Stepwise Substitution in a Nanobody Modelled Against CbiX

The target is the cobalamin biosynthesis protein CbiX from Nitrospirales, possibly a single domain of it, with the sequence: MKALVMIAHGSRREEANAEFIALVGQVKTAVGSKCDFVEHCFLEIASPSLAEAIEHMIENGATYISIFPYFLNSGNHVLRDLPEIADRLTRQYPDCTITLLPYFGTFKGIAELISRHIPGNT
The starting binder is a nanobody, numbered here sequentially along the chain: QVQLVESGGGSVQAGGSLRLSCAASGRTLSDYSVAWFRQAPGKERENVAVIRSRDGKTYYAESVKGRFTISRDNAKNTVYLQMNSLKPEDTAVYYCAALNLRDKSEPPKRRGYYWGQGTQVTVSS

Co-folded model of the target and the binder:
């Protein structure tokens, strides 16, 4: 079965975490049958962690897991921490395929999305 | 270690039914999430059904939803896969697998699946 886990940094401000969770719910609806499971997680501060979310999805029957980093820029988390966690989980679960997707800031449509929200057309 | 033996495979005509059994020894199977996988010739192994250890919740691949039912009999230390409305595309070797997420042994055994040997299911049109 196929799973998507979306990961954000995590915040002490609960409203920020709730906004991300709501987005993950919208993504779950949008992907439809492409994924059997769509879950959220946080790198720091808030629960669940990436490892906890992936183990939960494996327990539910996921064998193909995509990790989507909800980050706008490449920092140490994107370049080092996430690949290291994904590699460790891949070694722990050799019967599963765990894929780290490009982070959100690399998406080609971002500039166009921003421009659509700028008022005025002159 | 948990040891798994599948049984109940065989040949059946399309539209027919089979029940697979996965009997465990060495460990109590209710401590594991149990999955059924299948592998058709030339295809990757796929997970078709899971019963979760914690709460008995069940999950199914879309291709089998509504036709297959996973269940557990703790007294017999056995998990079943009831397969109804069988189609030729269900032809595969079916594997029972027990998921170990809690093994703290040392050296730590792989967190992952302990596999049975498999049982053949053949569905003819």
């Amino acid at each position: 079965m196929k799973a998507l886990v979306m990961i954000a940094h995590g915040s002490r401000r609960e409203e920020a975490n709730a906004e991300f969770i709501a987005l993950v719910g919208q993504v779950k609806t949008a992907v439809g049958s492409k994924c059997d499971f769509v879950e959220h997680c946080f790198l720091e501060i808030a629960s669940p962690s990436l490892a906890e979310a992936i183990e939960h999805m494996i327990e539910n029957g996921a064998t193909y897991i995509s990790i989507f980093p909800y980050f706008l820029n490449s920092g140490n988390h994107v370049l080092r921490d996430l690949p290291e966690i994904a590699d460790r989980l891949t070694r722990q679960y050799p019967d599963c395929t765990i894929t780290l997707l490009p982070y959100f800031g690399t998406f080609k449509g971002i500039a166009e999305l921003i421009s659509r929200h700028i008022p005025g057309n002159t | 270690q948990v040891q798994l033996v599948e049984s109940g495979g065989g040949s059946v005509q399309a539209g027919g039914s089979l029940r697979l059994s996965c009997a465990a020894s060495g460990r109590t199977l209710s401590d594991y999430s149990v999955a059924w996988f299948r592998q058709a010739p030339g295809k990757e192994r796929e997970n078709v059904a899971v019963i979760r250890s914690r709460d008995g919740k069940t999950y199914y691949a879309e291709s089998v939803k509504g036709r297959f039912t996973i269940s557990r009999d703790n007294a017999k230390n056995t998990v079943y896969l009831q397969m109804n409305s069988l189609k030729p595309e269900d032809t595969a070797v079916y594997y029972c697998a027990a998921l170990n997420l809690r093994d703290k042994s040392e050296p730590p055994k792989r967190r992952g699946y302990y596999w049975g040997q498999g049982t053949q299911v053949t569905v003819s049109s």
Every structure and every effect on binding described below was computed by a structure prediction model judging the interface; none was measured.

The first mutant carried L99W, in CDR3. For L99W, predicted binding to the target was much lower, so the starting design remained the incumbent, the best design so far. L99 had packed against target residues I58 and E59, whereas the model found no settled placement for W99. The bulkier tryptophan may not have fitted the space leucine had filled.

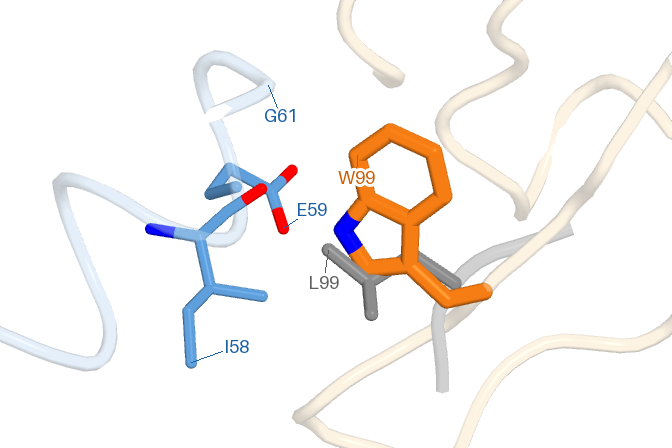
L99W, with the old side chain in gray, the new one in orange, and target residues I58, E59 and G61 in blue. Dashes in these pictures mark polar contacts in a single prediction; the discussion ignores those that don't recur across predictions.

The second mutant carried Y59S, in CDR2. Given Y59S, the model would expect binding that is greatly diminished, and the incumbent stood. Y59 had packed on M1, F37 and N60 of the target; S59 had no reliable position. Serine is small and has no aromatic ring, so it probably could not fill the same surface.

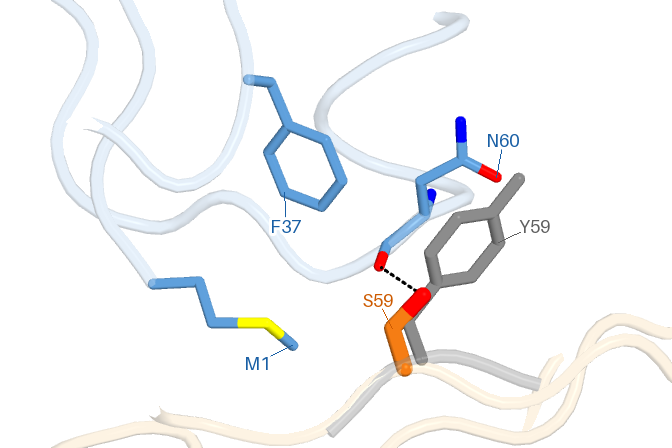
Y59S beside target residues M1, F37 and N60.

The third mutant combined Y59P/L99F/Y113L. Swapped into the incumbent, the triple change was predicted to impair binding severely, and it was dropped. Y59 and L99 had made the packing contacts already described, while Y113, in CDR3, had only grazed I58 and D95. None of the three new residues was placed with confidence. Proline also lacks tyrosine's ring, which may have contributed, but the three substitutions cannot be separated.

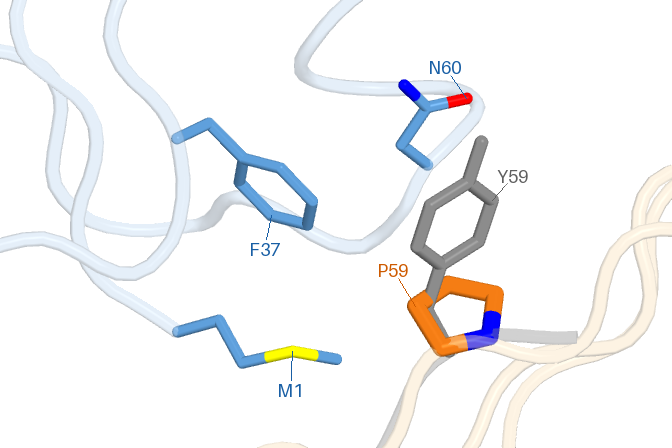
Y59P, laid onto the earlier design's pose, with target residues M1, F37 and N60.

Next came R52H/G112D. When this pair was put into the binder, predicted affinity for the target fell sharply, leaving the incumbent unchanged. R52, in CDR2, had hydrogen-bonded to H56 and N60 and packed on E59; G112, in CDR3, had lain only near Q92 and Y93. Neither replacement settled. Histidine is shorter than arginine and often uncharged, so it may have suited acidic E59 less well, though G112D could equally be involved.

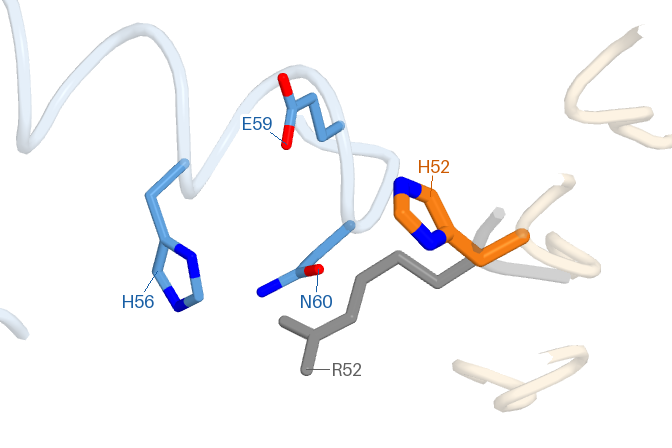
R52H beside target residues H56, E59 and N60.

The fifth mutant carried S33T/R52K/K57E. With these substitutions, the hold of the binder on the target was predicted to loosen, and the incumbent was kept. S33, in CDR1, had been close to E59 without firm contact, and K57, in CDR2, had touched nothing steadily. R52 had the most to lose. Lysine keeps the positive charge but not arginine's broad hydrogen-bonding group, a possible reason for the decline. No new side chain was placed reliably.

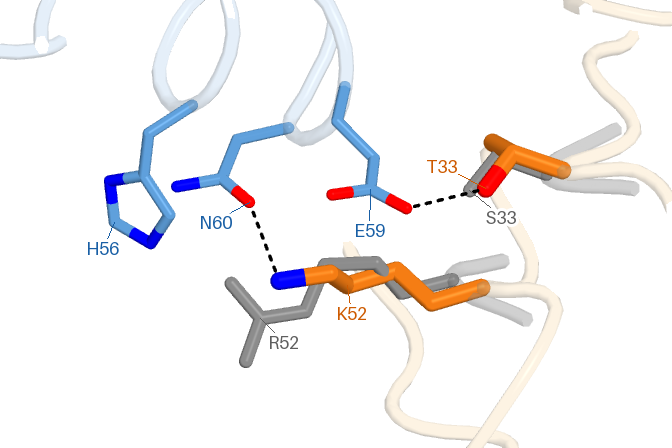
R52K and S33T beside target residues H56, E59 and N60.

The sixth mutant changed three CDR2 positions, V50L/R52T/R54N. The set seemed, in the model, to diminish affinity greatly, and it was not carried forward. V50 had packed on N60 and G61, R52 had held H56 and N60, and R54 had formed a salt bridge with E59. All three replacements lacked a dependable position. Two positive charges near E59 were removed together, which may have weakened the attraction there.

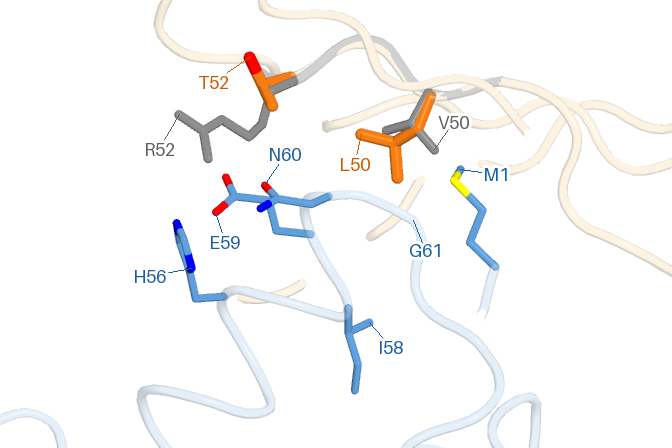
V50L and R52T, laid onto the earlier design's pose, with target residues M1, H56, I58, E59, N60 and G61.

The seventh mutant was Y59M/L99I/Y113R. For this combination, predicted binding to the target was lower, and the starting design was still the incumbent. The new residues could not be placed confidently where Y59 had packed on M1, F37 and N60, and L99 on I58 and E59. Methionine is apolar but not aromatic, so greasiness alone may not replace the tyrosine ring. The other two substitutions leave that uncertain.

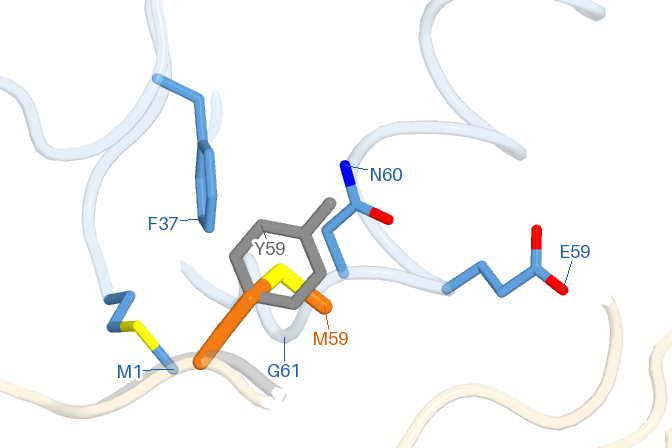
Y59M, laid onto the earlier design's pose, with target residues M1, F37, E59, N60 and G61.

The eighth mutant carried only R111Q, in CDR3. Given R111Q, the model would expect binding that is improved, and this mutant became the incumbent. R111 had paired with E55 and packed on Y93. Q111 kept the packing, added a hydrogen bond to Y93 and formed a backbone-to-backbone hydrogen bond with Q92. Elsewhere, binder K104 now paired with E55 and R52 with E59, while R52 lost its bond to H56, Y59 its packing on M1, and L99 its packing on I58. The new charge pairs may have offset the loss of R111's own.

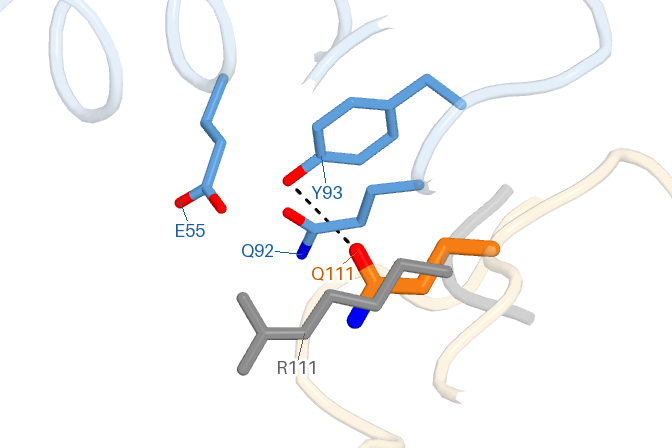
R111Q beside target residues E55, Q92 and Y93.

To this incumbent were added Y59D/L101F/R102G. Swapped in together, they were predicted to impair binding heavily, and the R111Q mutant stood. Y59 now packed on F37 and N60, and L101, in CDR3, on I58, E59 and Y93; R102 had no steady contact. None of the replacements was confidently placed. Aspartate puts a negative charge beside apolar F37, a likely poor match, although the other changes may share the blame.

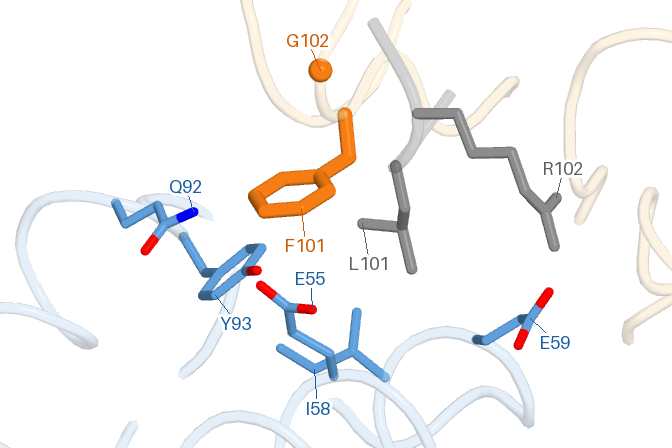
L101F and R102G, laid onto the earlier design's pose, with target residues E55, I58, E59, Q92 and Y93.

The tenth mutant carried R52V/Y113R. When both were put into the binder, predicted affinity for the target fell steeply, and they were discarded. R52 had formed a salt bridge with E59 and a hydrogen bond to N60. Y113 had packed on D95 and hydrogen-bonded to it through its own backbone. Neither new residue had a trustworthy position. Valine can make neither of R52's polar contacts with its side chain, a plausible part of the loss.

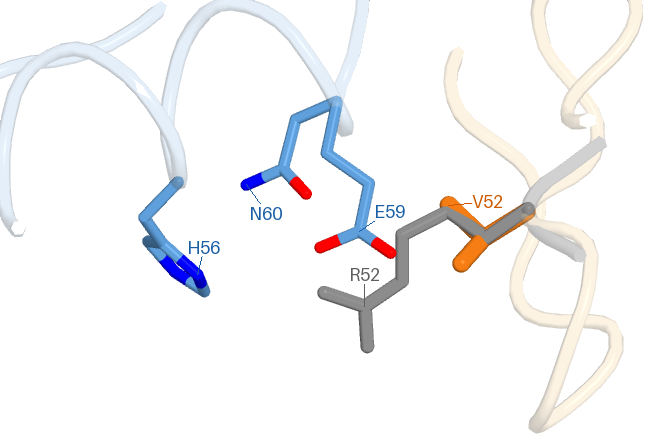
R52V, laid onto the earlier design's pose, with target residues H56, E59 and N60.

The eleventh mutant was R52S/Y59R/K109N. With it, the hold of the binder on the target was predicted to loosen, and the incumbent remained. Here the new contacts were visible. S52 kept the hydrogen bond to N60 but lost the salt bridge with E59; R59 packed on M1, F37 and N60 and hydrogen-bonded to N60; N109 merely neared R91 and Q92. Binder S33, R54 and R102 gained contacts with E59, but K104 lost E55 and Q111 its bond to Y93. Perhaps the gains did not repay the losses.

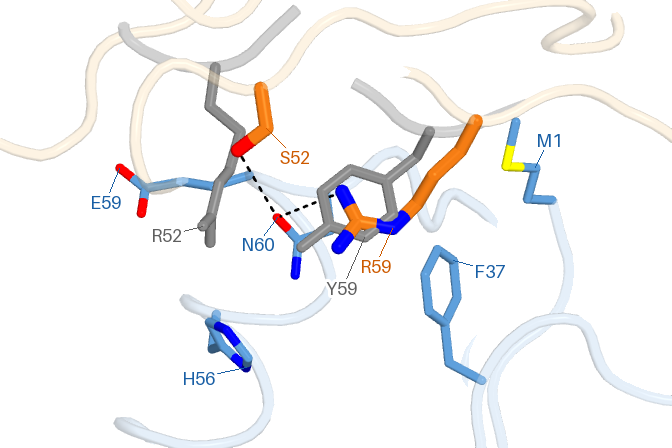
Y59R and R52S beside target residues M1, F37, H56, E59 and N60.

The twelfth mutant combined R52S/L101I/Y113F. The combination seemed, by prediction, to diminish affinity strongly, so the incumbent was retained. R52 had held E59 and N60, L101 had packed on I58, E59 and Y93, and Y113 had engaged D95. None of the replacements settled. Serine is short and uncharged, so it could not restore arginine's attraction to E59, but the substitutions were not tested apart.

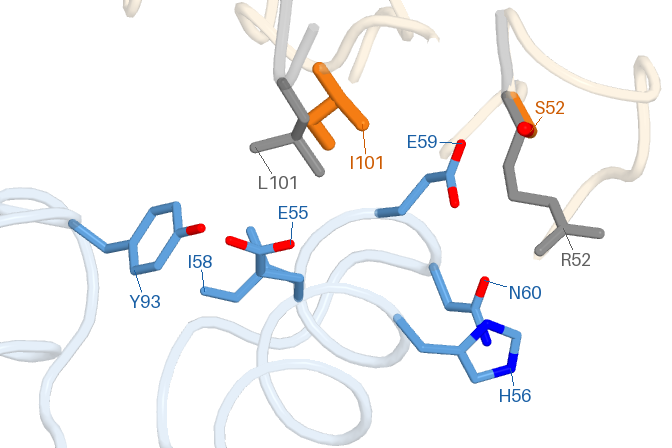
L101I and R52S, laid onto the earlier design's pose, with target residues E55, H56, I58, E59, N60 and Y93.

The thirteenth mutant carried V50G/R52Y/Q111Y. For this set, predicted binding to the target was far lower, and nothing was carried forward. V50 had packed on N60 and G61, R52 had paired with E59, and Q111 had bonded to Q92 and Y93. No replacement was placed reliably. Glycine offers no side chain to take over valine's packing, which may be one cause among several.

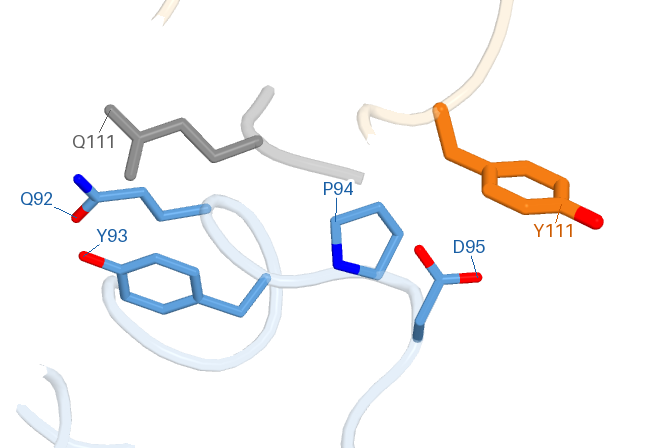
Q111Y, laid onto the earlier design's pose, with target residues Q92, Y93, P94 and D95.

The fourteenth mutant was R54T/G112D/Y113W. Given these substitutions, the model would expect binding that is severely diminished, and the incumbent held its place. R54 had paired with E59, G112 had lain near P94 and D95, and Y113 had contacted D95. The new residues had no certain placement. An aspartate at 112 could be repelled by the target's D95, though its share cannot be isolated.

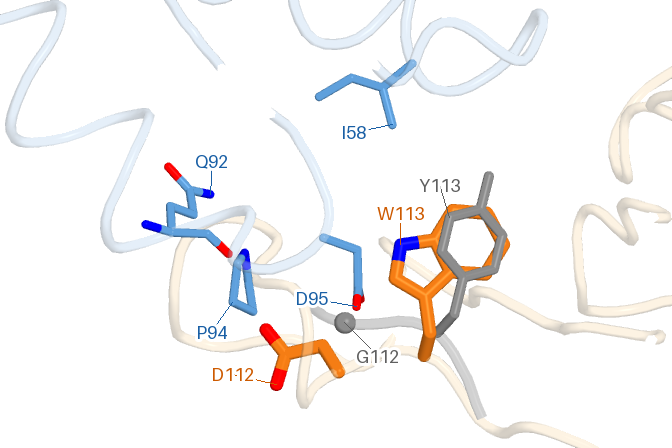
Y113W and G112D, laid onto the earlier design's pose, with target residues I58, Q92, P94 and D95.

The fifteenth mutant replaced three arginines, R52Y/R54Q/R110N. Swapped into the incumbent, the trio was predicted to impair binding badly, and it was rejected. R52 and R54 had both formed salt bridges with E59, while R110, in CDR3, had only skirted R91, Q92 and P94. No new side chain was confidently positioned. Leaving E59 without either partner is a likely contributor.

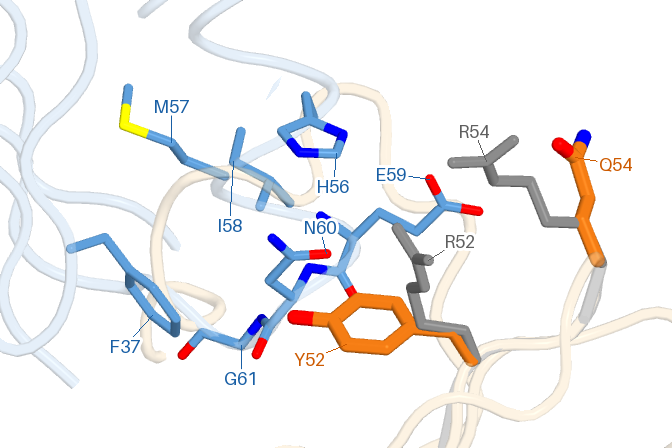
R52Y and R54Q, laid onto the earlier design's pose, with target residues F37, H56, M57, I58, E59, N60 and G61.

The sixteenth mutant carried S53L, in CDR2, with G112S. When both were put into the binder, predicted affinity for the target rose, and the pair joined R111Q in a new incumbent. Neither edited position explains this directly: L53, like S53, had no steady contact, and S112 stayed loosely near P94 and D95. Elsewhere, S33 gained a hydrogen bond to the backbone of E59, and N47 gained packing on M1 and a bond to its backbone. N47's packing on G61 and Q111's bond to Y93 were lost.

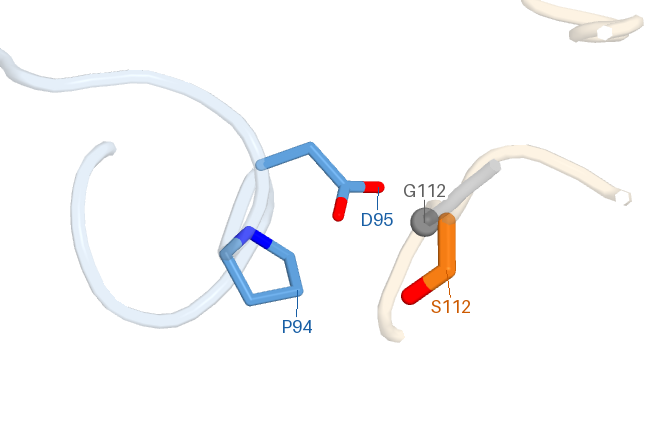
G112S beside target residues P94 and D95.

The seventeenth mutant carried K109G alone, in CDR3. With K109G, the hold of the binder on the target was predicted to loosen greatly, and the incumbent was unchanged. Both K109 and G109 came only near Q92. Elsewhere, N47 lost its bond to the backbone of M1 and L101 its packing on I58; Y59 regained M1. Binder E62 moved against the target's S33 and close to its D36, where like charges may repel, but these shifts hardly account for so large a fall.

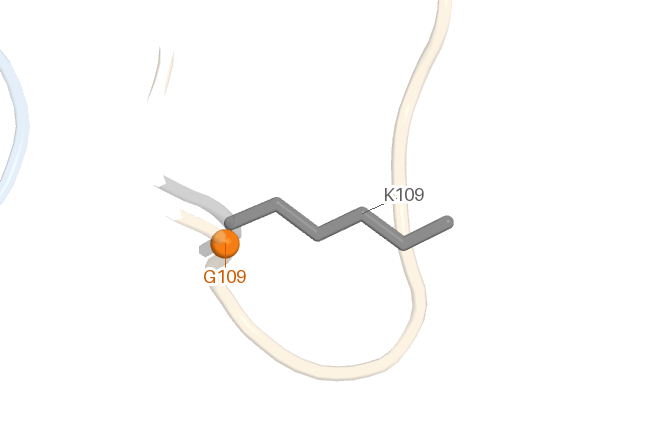
K109G, with no target residue close enough to be drawn.

The eighteenth mutant combined Y59F/L101I/Q111R. The set seemed, in the model, to enhance affinity, and it was adopted. F59 kept the packing on F37 and N60. I101 still packed on E55, E59 and Y93 but lost I58. R111, the original residue restored, kept the backbone bond with Q92 and the packing on Y93, and added a salt bridge with E55 and a hydrogen bond to Y93. R52 lost its salt bridge with E59. The regained charge pair with E55 may have helped, but no single substitution can claim the credit.

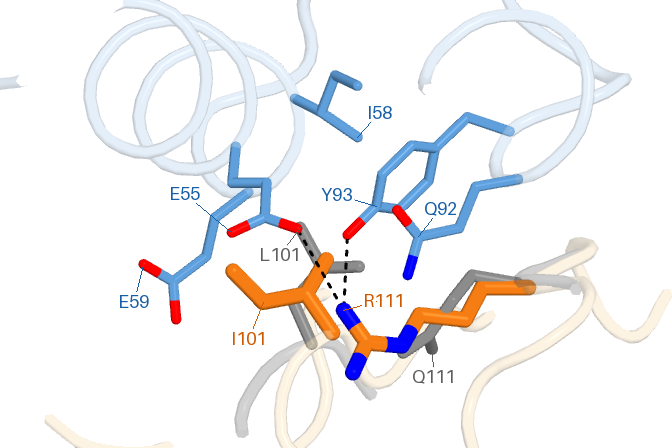
Q111R and L101I beside target residues E55, I58, E59, Q92 and Y93.

That mutant was the overall best, predicted to bind far better than the starting design. It differs from the start by S53L/Y59F/L101I/G112S, with R111 back in place: QVQLVESGGGSVQAGGSLRLSCAASGRTLSDYSVAWFRQAPGKERENVAVIRLRDGKTFYAESVKGRFTISRDNAKNTVYLQMNSLKPEDTAVYYCAALNIRDKSEPPKRRSYYWGQGTQVTVSS

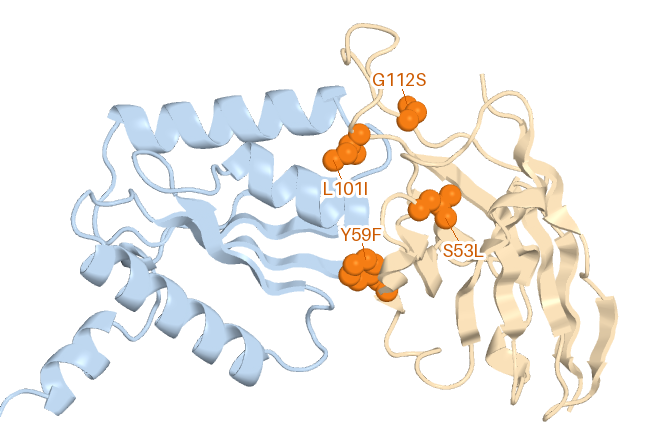
The whole final complex, with the target in pale blue, the binder in pale orange, and side chains that differ from the start as orange spheres.

The predictions favor a binder that meets this target's acidic patch with positive charge and its apolar surface with a ring. Position 52 favors arginine, near E59 and N60: histidine, lysine, threonine, valine, serine and tyrosine all accompanied losses, though always alongside other changes. Arginine at 54, paired with E59, is favored on similar, equally mixed evidence. Position 59 favors an aromatic residue against F37 and N60. Serine alone was costly there, while phenylalanine was accepted in a better combination, so the hydroxyl seems dispensable.

In CDR3, position 101 favors an aliphatic side chain; isoleucine appeared in both a losing and a winning set. Position 111 tolerated glutamine and arginine, each in its own context, and arginine can reach both E55 and Y93. The predictions advise against tryptophan at 99 and glycine at 109, each tested alone. With less certainty, they also advise against aspartate at 112, changes to Y113, and leucine or glycine in place of V50.